# Editing a minibinder against a cod kinase-like protein

Target, dual specificity tyrosine-phosphorylation-regulated kinase 4-like from Gadus chalcogrammus (possibly one domain): MRPPNASTVFRKHLTPFEQRGIKQYKEVWYLGIAEEKVQETFPLRSGYDDRKGHYKMVIKDHIAYRYEVLELMGEGTFGRVLKCRDHQTQQLVAMKVIANDQRYADEAMAEVEILELLQKDDEDGVANVVHMKEYFQFRDHLCISFDLMGWVWKTKASYPA

Starting minibinder, 63 residues: SSEEEFEKALKYLYKLFKRVEEKIKKKGEKEGDKKKPKKEDKILGKFFKKEFKELKKAFKRAN

Modelled complex:
Amino acid sequence: MRPPNASTVFRKHLTPFEQRGIKQYKEVWYLGIAEEKVQETFPLRSGYDDRKGHYKMVIKDHIAYRYEVLELMGEGTFGRVLKCRDHQTQQLVAMKVIANDQRYADEAMAEVEILELLQKDDEDGVANVVHMKEYFQFRDHLCISFDLMGWVWKTKASYPA
Amino acid sequence: SSEEEFEKALKYLYKLFKRVEEKIKKKGEKEGDKKKPKKEDKILGKFFKKEFKELKKAFKRAN
């Protein structure tokens, strides 16, 4: 569904912030069905961050109108790792959501650049870290998706001589 | 055997990471930037350590 149509048809199901932000997306795959979506109370900047700068995740809410948040898989000072369903592909992903903090965002982007180099050179797909699918910004958080099944040991048939 | 598979995988990972390390060094030499390659080398080492841990887990599960 194109964003202008989604905003008109589903306005009752979108927060005021979402009604404005959804227009930036060419395609909408999931709107979120969480009972209590995060509501902005003042300038949006602080509405989606907790006191540590971590993303205020809500089970069954969306990320980028595509990913459904299923559970928290882990967290650290860098941010959080979420298990998500990708409604475009119907596959499960691990979503690393970086804290809204420039230090961790810069470190994460340096890591993304290294992952891209490794992925380009890993012709046989053996390394787990090369299964990064994409990265993007959402609500001031860098999000990096990984194939949830990509962290598996390959058989010897996958290794070149 | 599973030991042979482990050794082959480790050799593959080592070669992969060495190739990327060399690319980082060559890029830094062309740009004259010593700080960026040092930071990138630390990140690469962190990823290698992580991959090695995952490889050991897989070998342990196979045995």

The site combines a helical face, from Asp106 to Asp121, with loops that include Asp122, Val126 to Val130, Trp151, Trp153 and Tyr159. The helical face mixes acidic side chains with the nonpolar Ile114, Leu115, Leu117 and Leu118. Both of the binder's helices contact the site. Throughout, residues numbered above 100 belong to the target, and all others to the binder.

All structures and outcomes come from computation, not experiment. Each step edits the template, meaning the best design so far, and is compared with it.

## Helix 2 and the Trp153 patch

Step 1 makes K46R, F47I, K50Q and E51N in helix 2, and the modelled interface improves. Arg46 forms a salt bridge with Glu107, where lysine paired with Glu111. Ile47 covers less of the target than phenylalanine but keeps Ile114 and Leu115, while Gln50 gives up lysine's packing on Trp151. Asn51 touches less of the loop than glutamate, yet still hydrogen-bonds to the Val129 backbone. Elsewhere, Glu5, Phe6 and Phe59 gain contact with Trp153, so smaller central side chains may let the binder seat better. The edits cannot be credited separately, and all four enter the template.

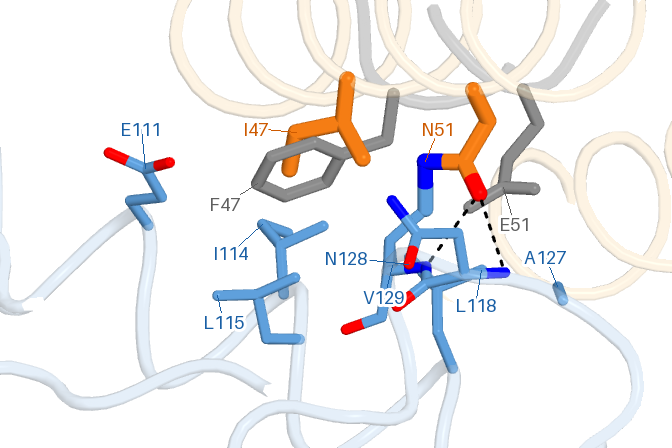
E51N and F47I near Ile114, Leu115 and Val129, with old side chains in gray, new ones in orange and target residues in blue. Here and below, any dashes link polar atoms that lie close in one sampled model; the discussion ignores those that don't recur across predictions.

With F6Y and L55N in step 2, the modelled interaction gets stronger. Tyr6 in helix 1 packs on Trp153, as phenylalanine did. Leu55 lay against both Trp151 and Trp153; Asn55 keeps the latter and hydrogen-bonds to the Asn128 backbone. A short amide plausibly suits a spot where loop backbone lies beside an aromatic ring. Arg19 also gains packing on Asp121. Both edits are carried forward.

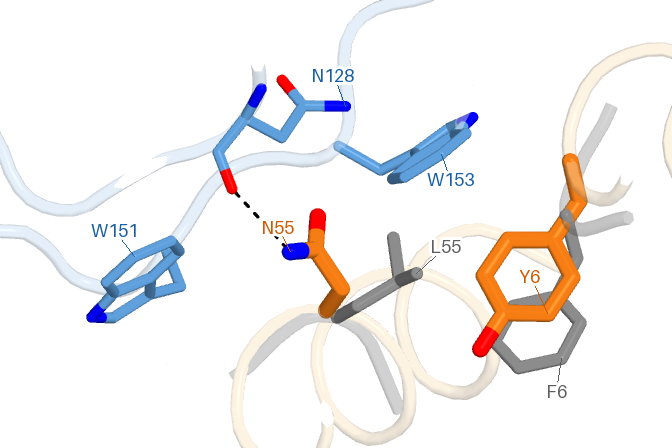
L55N and F6Y with the target's Asn128, Trp151 and Trp153.

Step 3 introduces I43Y and F59Y, and the modelled interface deteriorates sharply, leaving no reliable binding pose. In the template, Ile43 sits against Ala110, Glu111 and Ile114, and Phe59 against Trp153. A tyrosine ring may be too large for the first site, and its hydroxyl unwelcome at the second. Neither edit is kept.

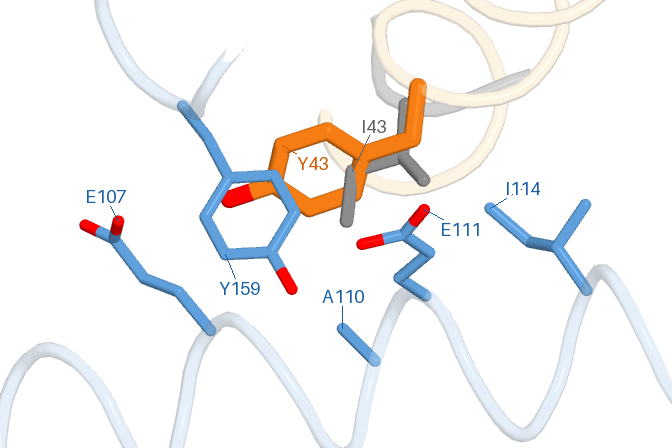
I43Y beside the target's Ala110, Glu111 and Ile114.

## The helical face and the interface rim

Step 4 combines K27E, E40L and K60E, and the modelled interaction is essentially unchanged. Positions 27 and 60 have no lasting target contact with either charge. Leu40 removes a carboxylate that lay near Glu113 and packs on Ala110, Glu113 and Ile114, while Lys36 gains a salt bridge to Glu113. This looks favorable, but Ala58 loses Trp153, and the added negative charge may offset any benefit. The template stays as it was.

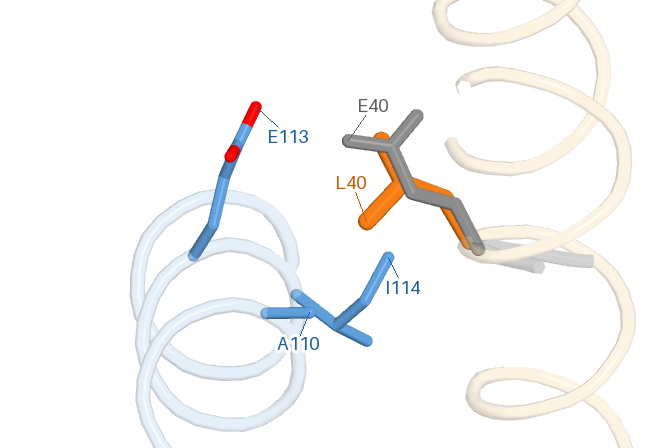
E40L with the target's Ala110, Glu113 and Ile114.

E5D, K23R, I24M and E54R follow in step 5. The modelled interaction gets much weaker, and the binder cannot be placed with confidence. The edits alter the side chains that rested on Thr155 (Glu5), Ile114 (Ile24) and Trp151 (Glu54), along with the Lys23 salt bridge to Asp121. The first three substitutions are fairly conservative, and the contacts do not identify a cause. The set is discarded.

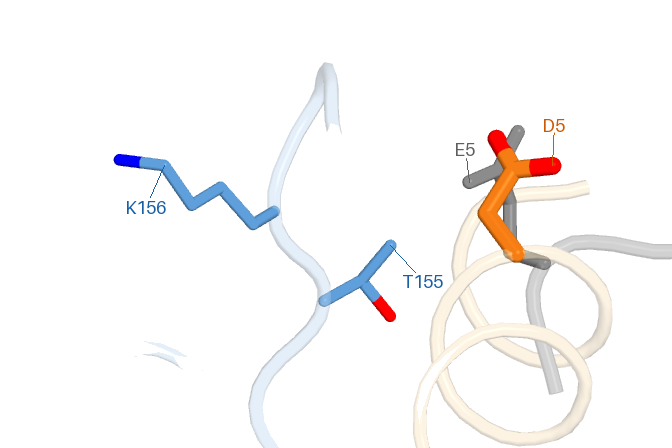
E5D near Thr155 and Lys156, with the variant superposed on the template's pose.

In step 6, K39P, E40Q, I47T and E54I make the modelled interface deteriorate severely, again without a dependable pose. Proline replaces a lysine that only grazed the target, but it may distort helix 2. Threonine puts a hydroxyl where Ile47 met the nonpolar Ile114 and Leu115. Either could outweigh the removal of charge near Glu113, and the effect of isoleucine beside Trp151 is unresolved. None is retained.

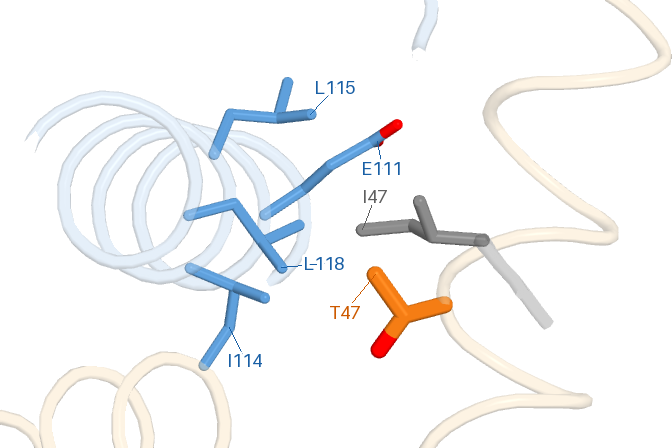
I47T near Ile114 and Leu115, with the variant overlaid on the template's pose.

Step 7 tests E5Q and N55M, and the modelled interaction gets weaker. Position 5 moves from Thr155 to Trp153. Met55 packs on Trp151 instead of Trp153 and cannot reproduce asparagine's hydrogen bond to the Asn128 backbone, a likely cost. New packing by Ile47 on Leu118 and Ala62 on Trp153 comes with losses at Lys8, Arg19 and Glu54. The template is unchanged.

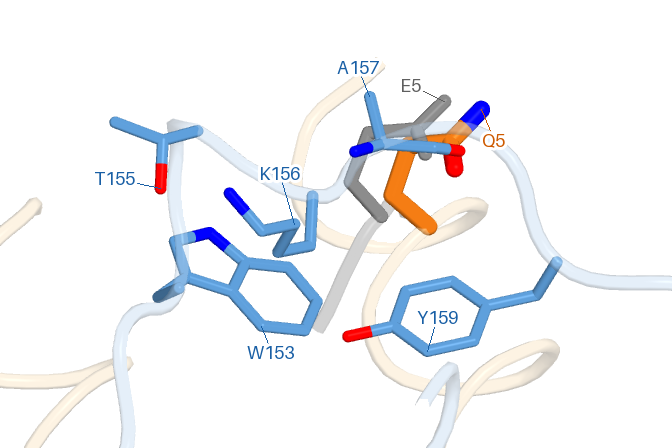
E5Q with the target's Trp153, Thr155 and Tyr159.

After E5S, K23V, N55Y and F59L in step 8, the modelled interface deteriorates greatly and no pose is well defined. Valine cannot form the salt bridge from position 23 to Asp121, and tyrosine is far bulkier than the asparagine that reached Asn128. Ser5 and Leu59 offer less surface to Thr155 and Trp153, respectively. Any of these could contribute, and all are dropped.

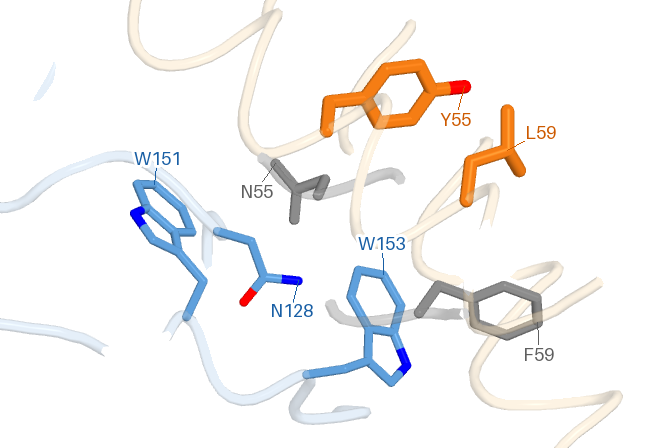
N55Y and F59L near Asn128, Trp151 and Trp153, with the variant placed on the template's pose.

Step 9 pairs Y12H with E40P, and the modelled interaction becomes far weaker. Tyr12 hydrogen-bonds to Asp122 and packs on Val126, Ala127, Tyr159 and Pro160, linking separate target loops. The shorter histidine retains only Val126. Pro40 hardly reaches Ile114 and may also strain its helix. Both edits are set aside.

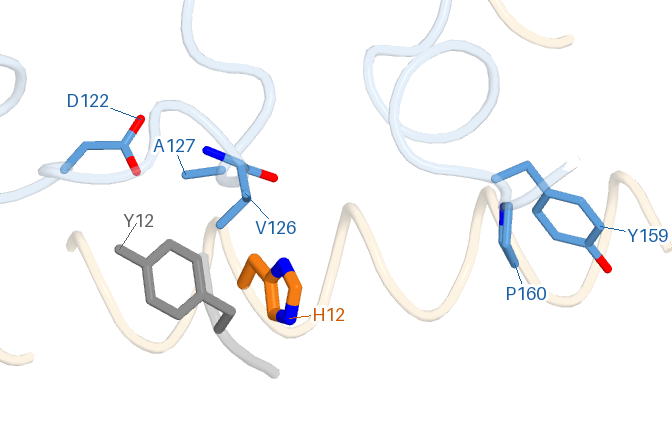
Y12H among the target's Asp122, Val126, Ala127, Tyr159 and Pro160.

Step 10 applies L13I, E40L and I43V, and the modelled interface improves. In helix 1, Ile13 packs on Ala127, Asn128 and Val129, which leucine only brushed. Leu40 again replaces like-charge proximity to Glu113 with packing, and the Lys36 salt bridge reappears. Val43 keeps isoleucine's partners with a smaller side chain. Lys8 loses Tyr159 and Leu44 loses Leu118. Since E40L brought no net gain in step 4, its benefit may depend on the accompanying edits. All three join the template.

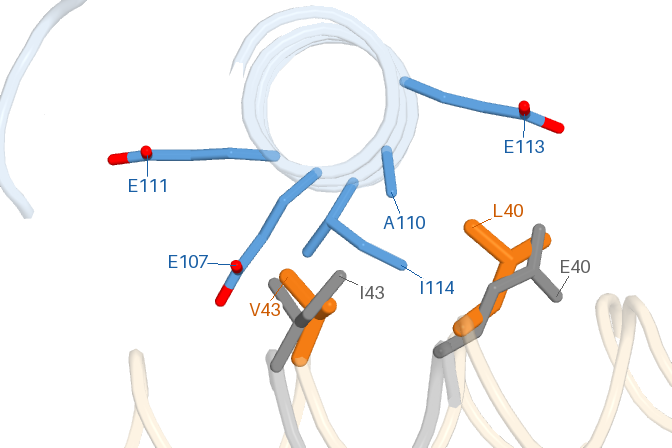
I43V and E40L against Ala110, Glu111, Glu113 and Ile114.

## The Asn128 loop and its neighbors

Step 11 makes N51M and F59Y, and the modelled interface deteriorates markedly. Met51 keeps Val129 and adds Trp151, while Tyr59 still packs on Trp153. However, Asn55 loses its hydrogen bond to the Asn128 backbone and Ala58 loses Trp153. The larger side chains may disturb how this stretch of helix 2 sits, so the extra packing comes at a price. Neither is adopted.

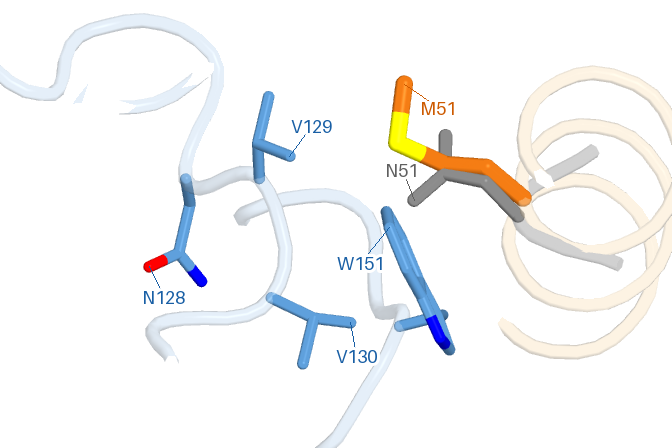
N51M with the target's Asn128, Val129, Val130 and Trp151.

E5M, Y6R, I24M and V43A make up step 12. The modelled interaction gets much weaker, with no trustworthy pose. Glu5 and Ile24 were marginal contacts, whereas Tyr6 lay on Trp153 and Val43 on Ala110, Glu111 and Ile114. Losing the aromatic ring or shrinking valine to a methyl group seems the likelier cause. The template stands.

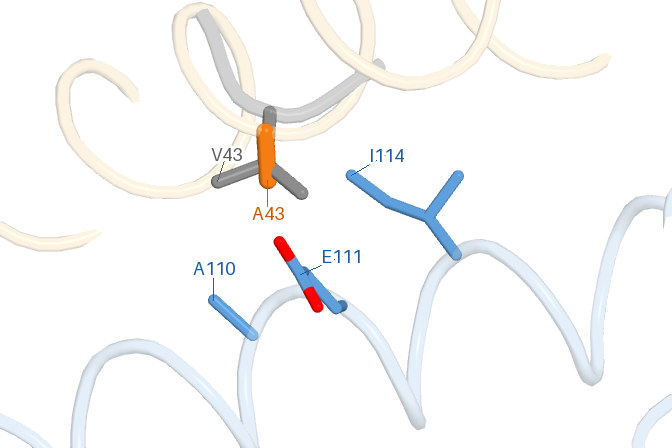
V43A facing the target's Ala110, Glu111 and Ile114.

With K39M, N55L and F59Y in step 13, the modelled interface deteriorates. Met39 packs on Asp106 and Ala110, which lysine scarcely touched. Leu55 contacts both tryptophans but forfeits hydrogen bonds to Asn128, and Tyr59 no longer holds Trp153. As in step 7, this suggests that position 55 benefits from a polar amide, although F59Y may share the blame. The edits are not kept.

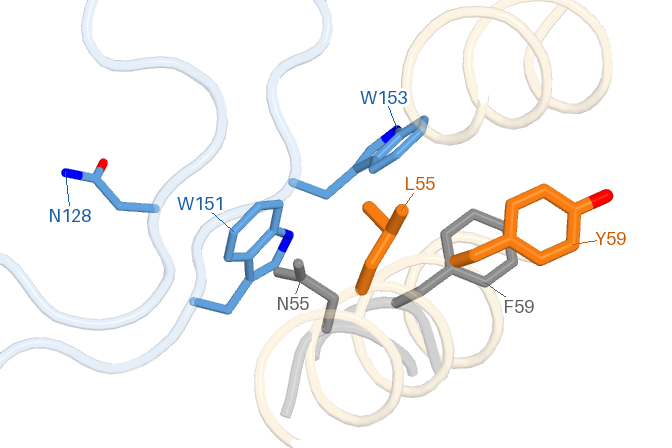
N55L and F59Y near Asn128, Trp151 and Trp153.

Step 14 brings Y12L, K15L, A58R and R61I, and the modelled interaction weakens drastically, leaving the pose uncertain. Leucine lacks the hydroxyl that links Tyr12 to Asp122, and isoleucine cannot replace Arg61's hydrogen bond to the Trp151 backbone. Arginine may crowd the site where Ala58 meets Trp153. Lys15 had no persistent contact to lose. All four are discarded.

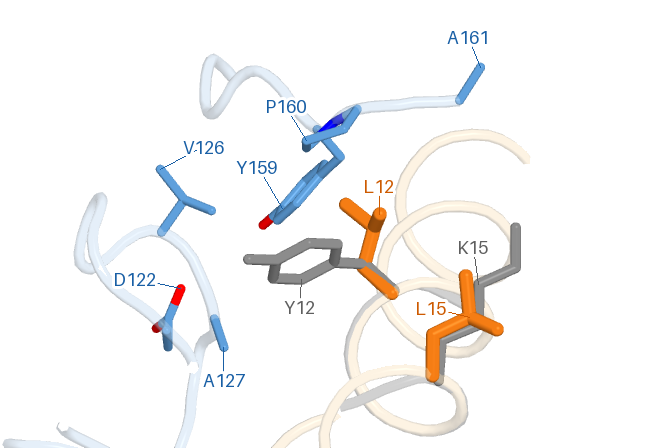
Y12L and K15L near Asp122, Val126 and Tyr159, with the variant superposed on the template's pose.

Step 15 introduces Y12K, Q50E and N51H, and the modelled interface deteriorates heavily. The binder shifts. Lys12 packs on Asp124 and Val126, abandoning Asp122, Ala127, Tyr159 and Pro160, so a positive charge appears to be no substitute for the ring and hydroxyl. His51 moves from Val129 to Val130 and Trp151, and Glu50 loses glutamine's faint contact with Trp151. The template is retained.

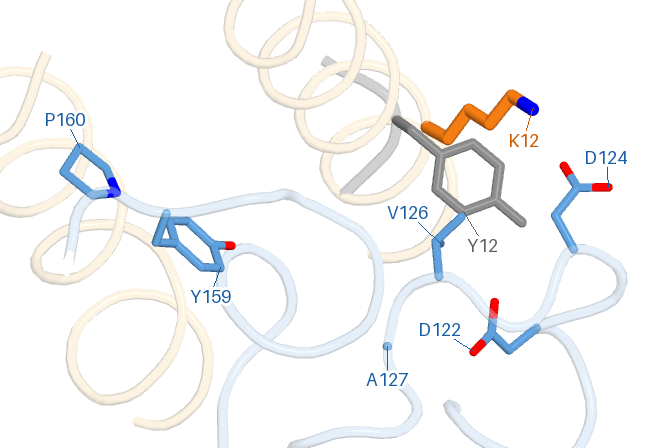
Y12K with the target's Asp122, Asp124, Val126 and Tyr159.

## Helix 1 and the facing side of helix 2

I24V and K25R, in step 16, leave the modelled interaction about the same. Val24 skims Ile114 and Leu117 just as isoleucine did, and position 25 stays clear of the target. These mild edits at the periphery appear to be tolerated, but they are not carried forward.

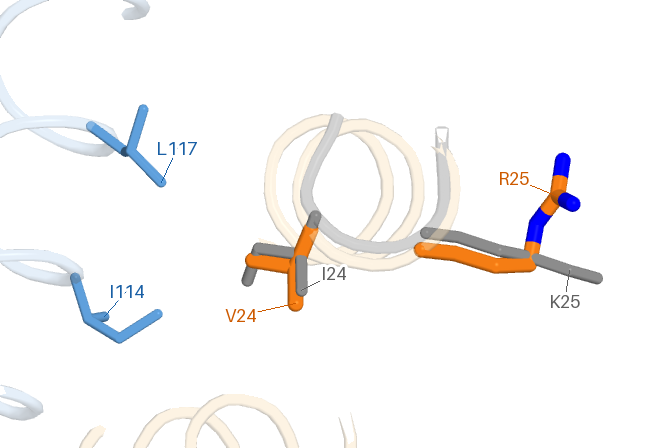
I24V and K25R with the target's Ile114 and Leu117.

Step 17 combines I24W, N51L and E54M, and the modelled interaction gets far weaker. Trp24 spreads over Ala110, Glu113, Ile114 and Leu117, but Leu40 loses Ala110 and Glu113, suggesting competition for the same surface. Leu51 adds Trp153 to its Val129 contact while removing an amide beside the loop backbone. Met54 keeps Trp151. Several other contacts are gained, so the contacts explain the size of the decline poorly. The template does not change.

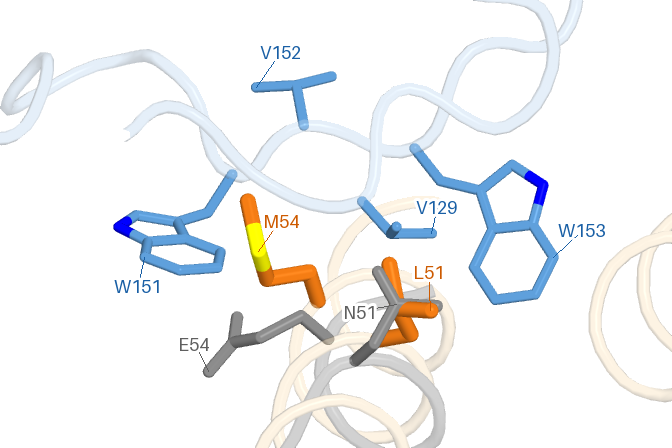
N51L and E54M near Val129, Trp151 and Trp153, with the template overlaid on the variant's pose.

In step 18, A9K, F17M, L44T and Q50R cause the modelled interface to deteriorate sharply. Ala9 fitted against Trp153 and Tyr159; lysine, probably too long for that space, meets Val126 instead. The binder shifts, Tyr6 leaves Trp153, and Arg50 rests on Lys154. Met17 loses phenylalanine's contact with Leu118, and Thr44 only grazes Ile114, thinning the nonpolar packing. None of the edits is kept.

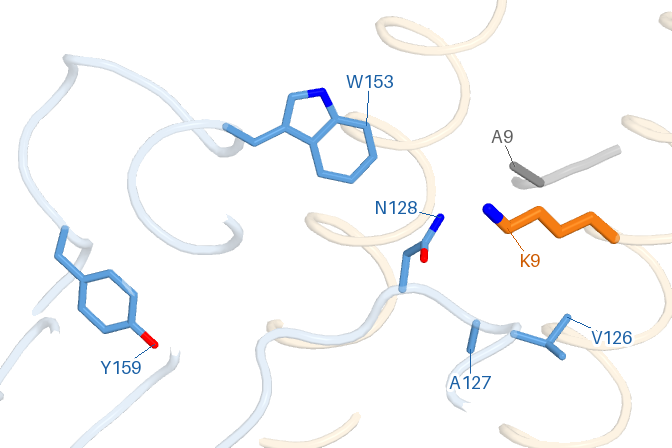
A9K among the target's Val126, Trp153 and Tyr159.

Step 19 makes A9Q, F17Y and N51Q, and the modelled interaction gets weaker. Gln9 hydrogen-bonds to Trp153 and keeps Tyr159, Tyr17 stays on Leu118, and Gln51 bonds to the backbone of Ala127 and Asn128. Against these gains, Asn55 loses its bond to the Asn128 backbone, Ile13 loses Val129, and Arg19 loses packing on Asp121. The longer amides may form their bonds at the expense of a close fit. The edits are not adopted.

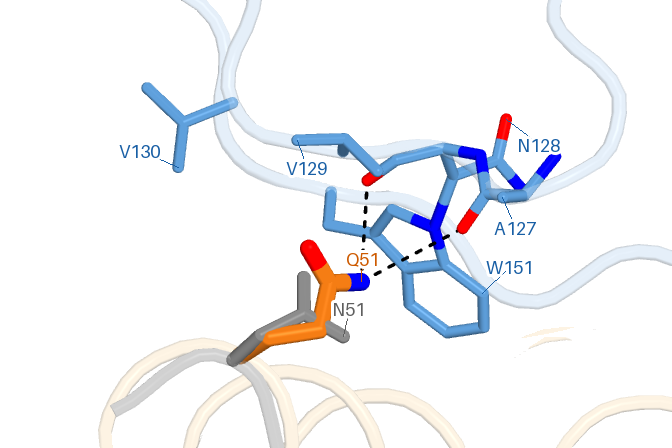
N51Q beside the target's Ala127, Asn128 and Val129.

## What the target favors

The best design is the template from step 10, carrying F6Y, L13I, E40L, I43V, K46R, F47I, K50Q, E51N and L55N. Its interface is predicted with confidence, and its modelled interaction is far stronger than that of the starting design.

Final sequence: SSEEEYEKALKYIYKLFKRVEEKIKKKGEKEGDKKKPKKLDKVLGRIFKQNFKENKKAFKRAN

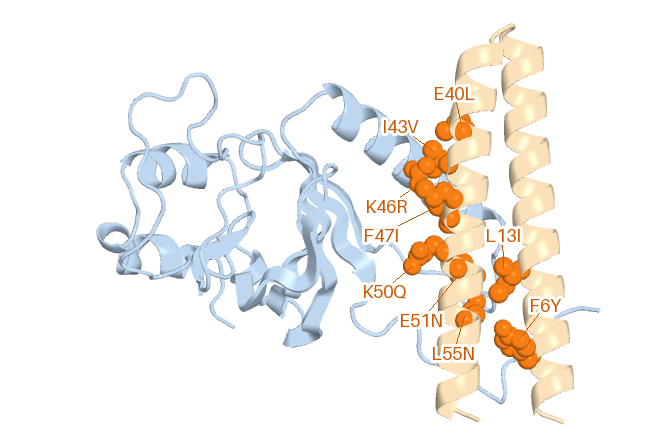
The final complex, with the target in pale blue, the binder in pale orange and side chains that differ from the start as orange spheres.

On the helical face, the predictions favor moderately sized aliphatic residues: Leu40, Val43, Leu44 and Ile47 around Ile114, with Leu16, Val20 and the aromatic Phe17 on Leu118. Basic residues meet the surrounding acids, with Arg19 and Lys23 at Asp121, Lys36 at Glu113 and Arg46 at Glu107.

At the loops, they favor Tyr12 spanning Asp122 and Tyr159, Ile13 against Ala127 to Val129, and short amides at positions 51 and 55. Trp153 is best surrounded by the aromatic Tyr6 and Phe59 and the small Ala9 and Ala58, with Arg61 bonding to the Trp151 backbone.

The predictions argue against replacing Tyr12 or Asn55, enlarging positions 9 or 51, placing tyrosine at 59 and putting proline in helix 2. These edits were always made alongside others, so their individual effects remain inferences. New contacts repeatedly accompany a weaker modelled interaction when existing ones are displaced.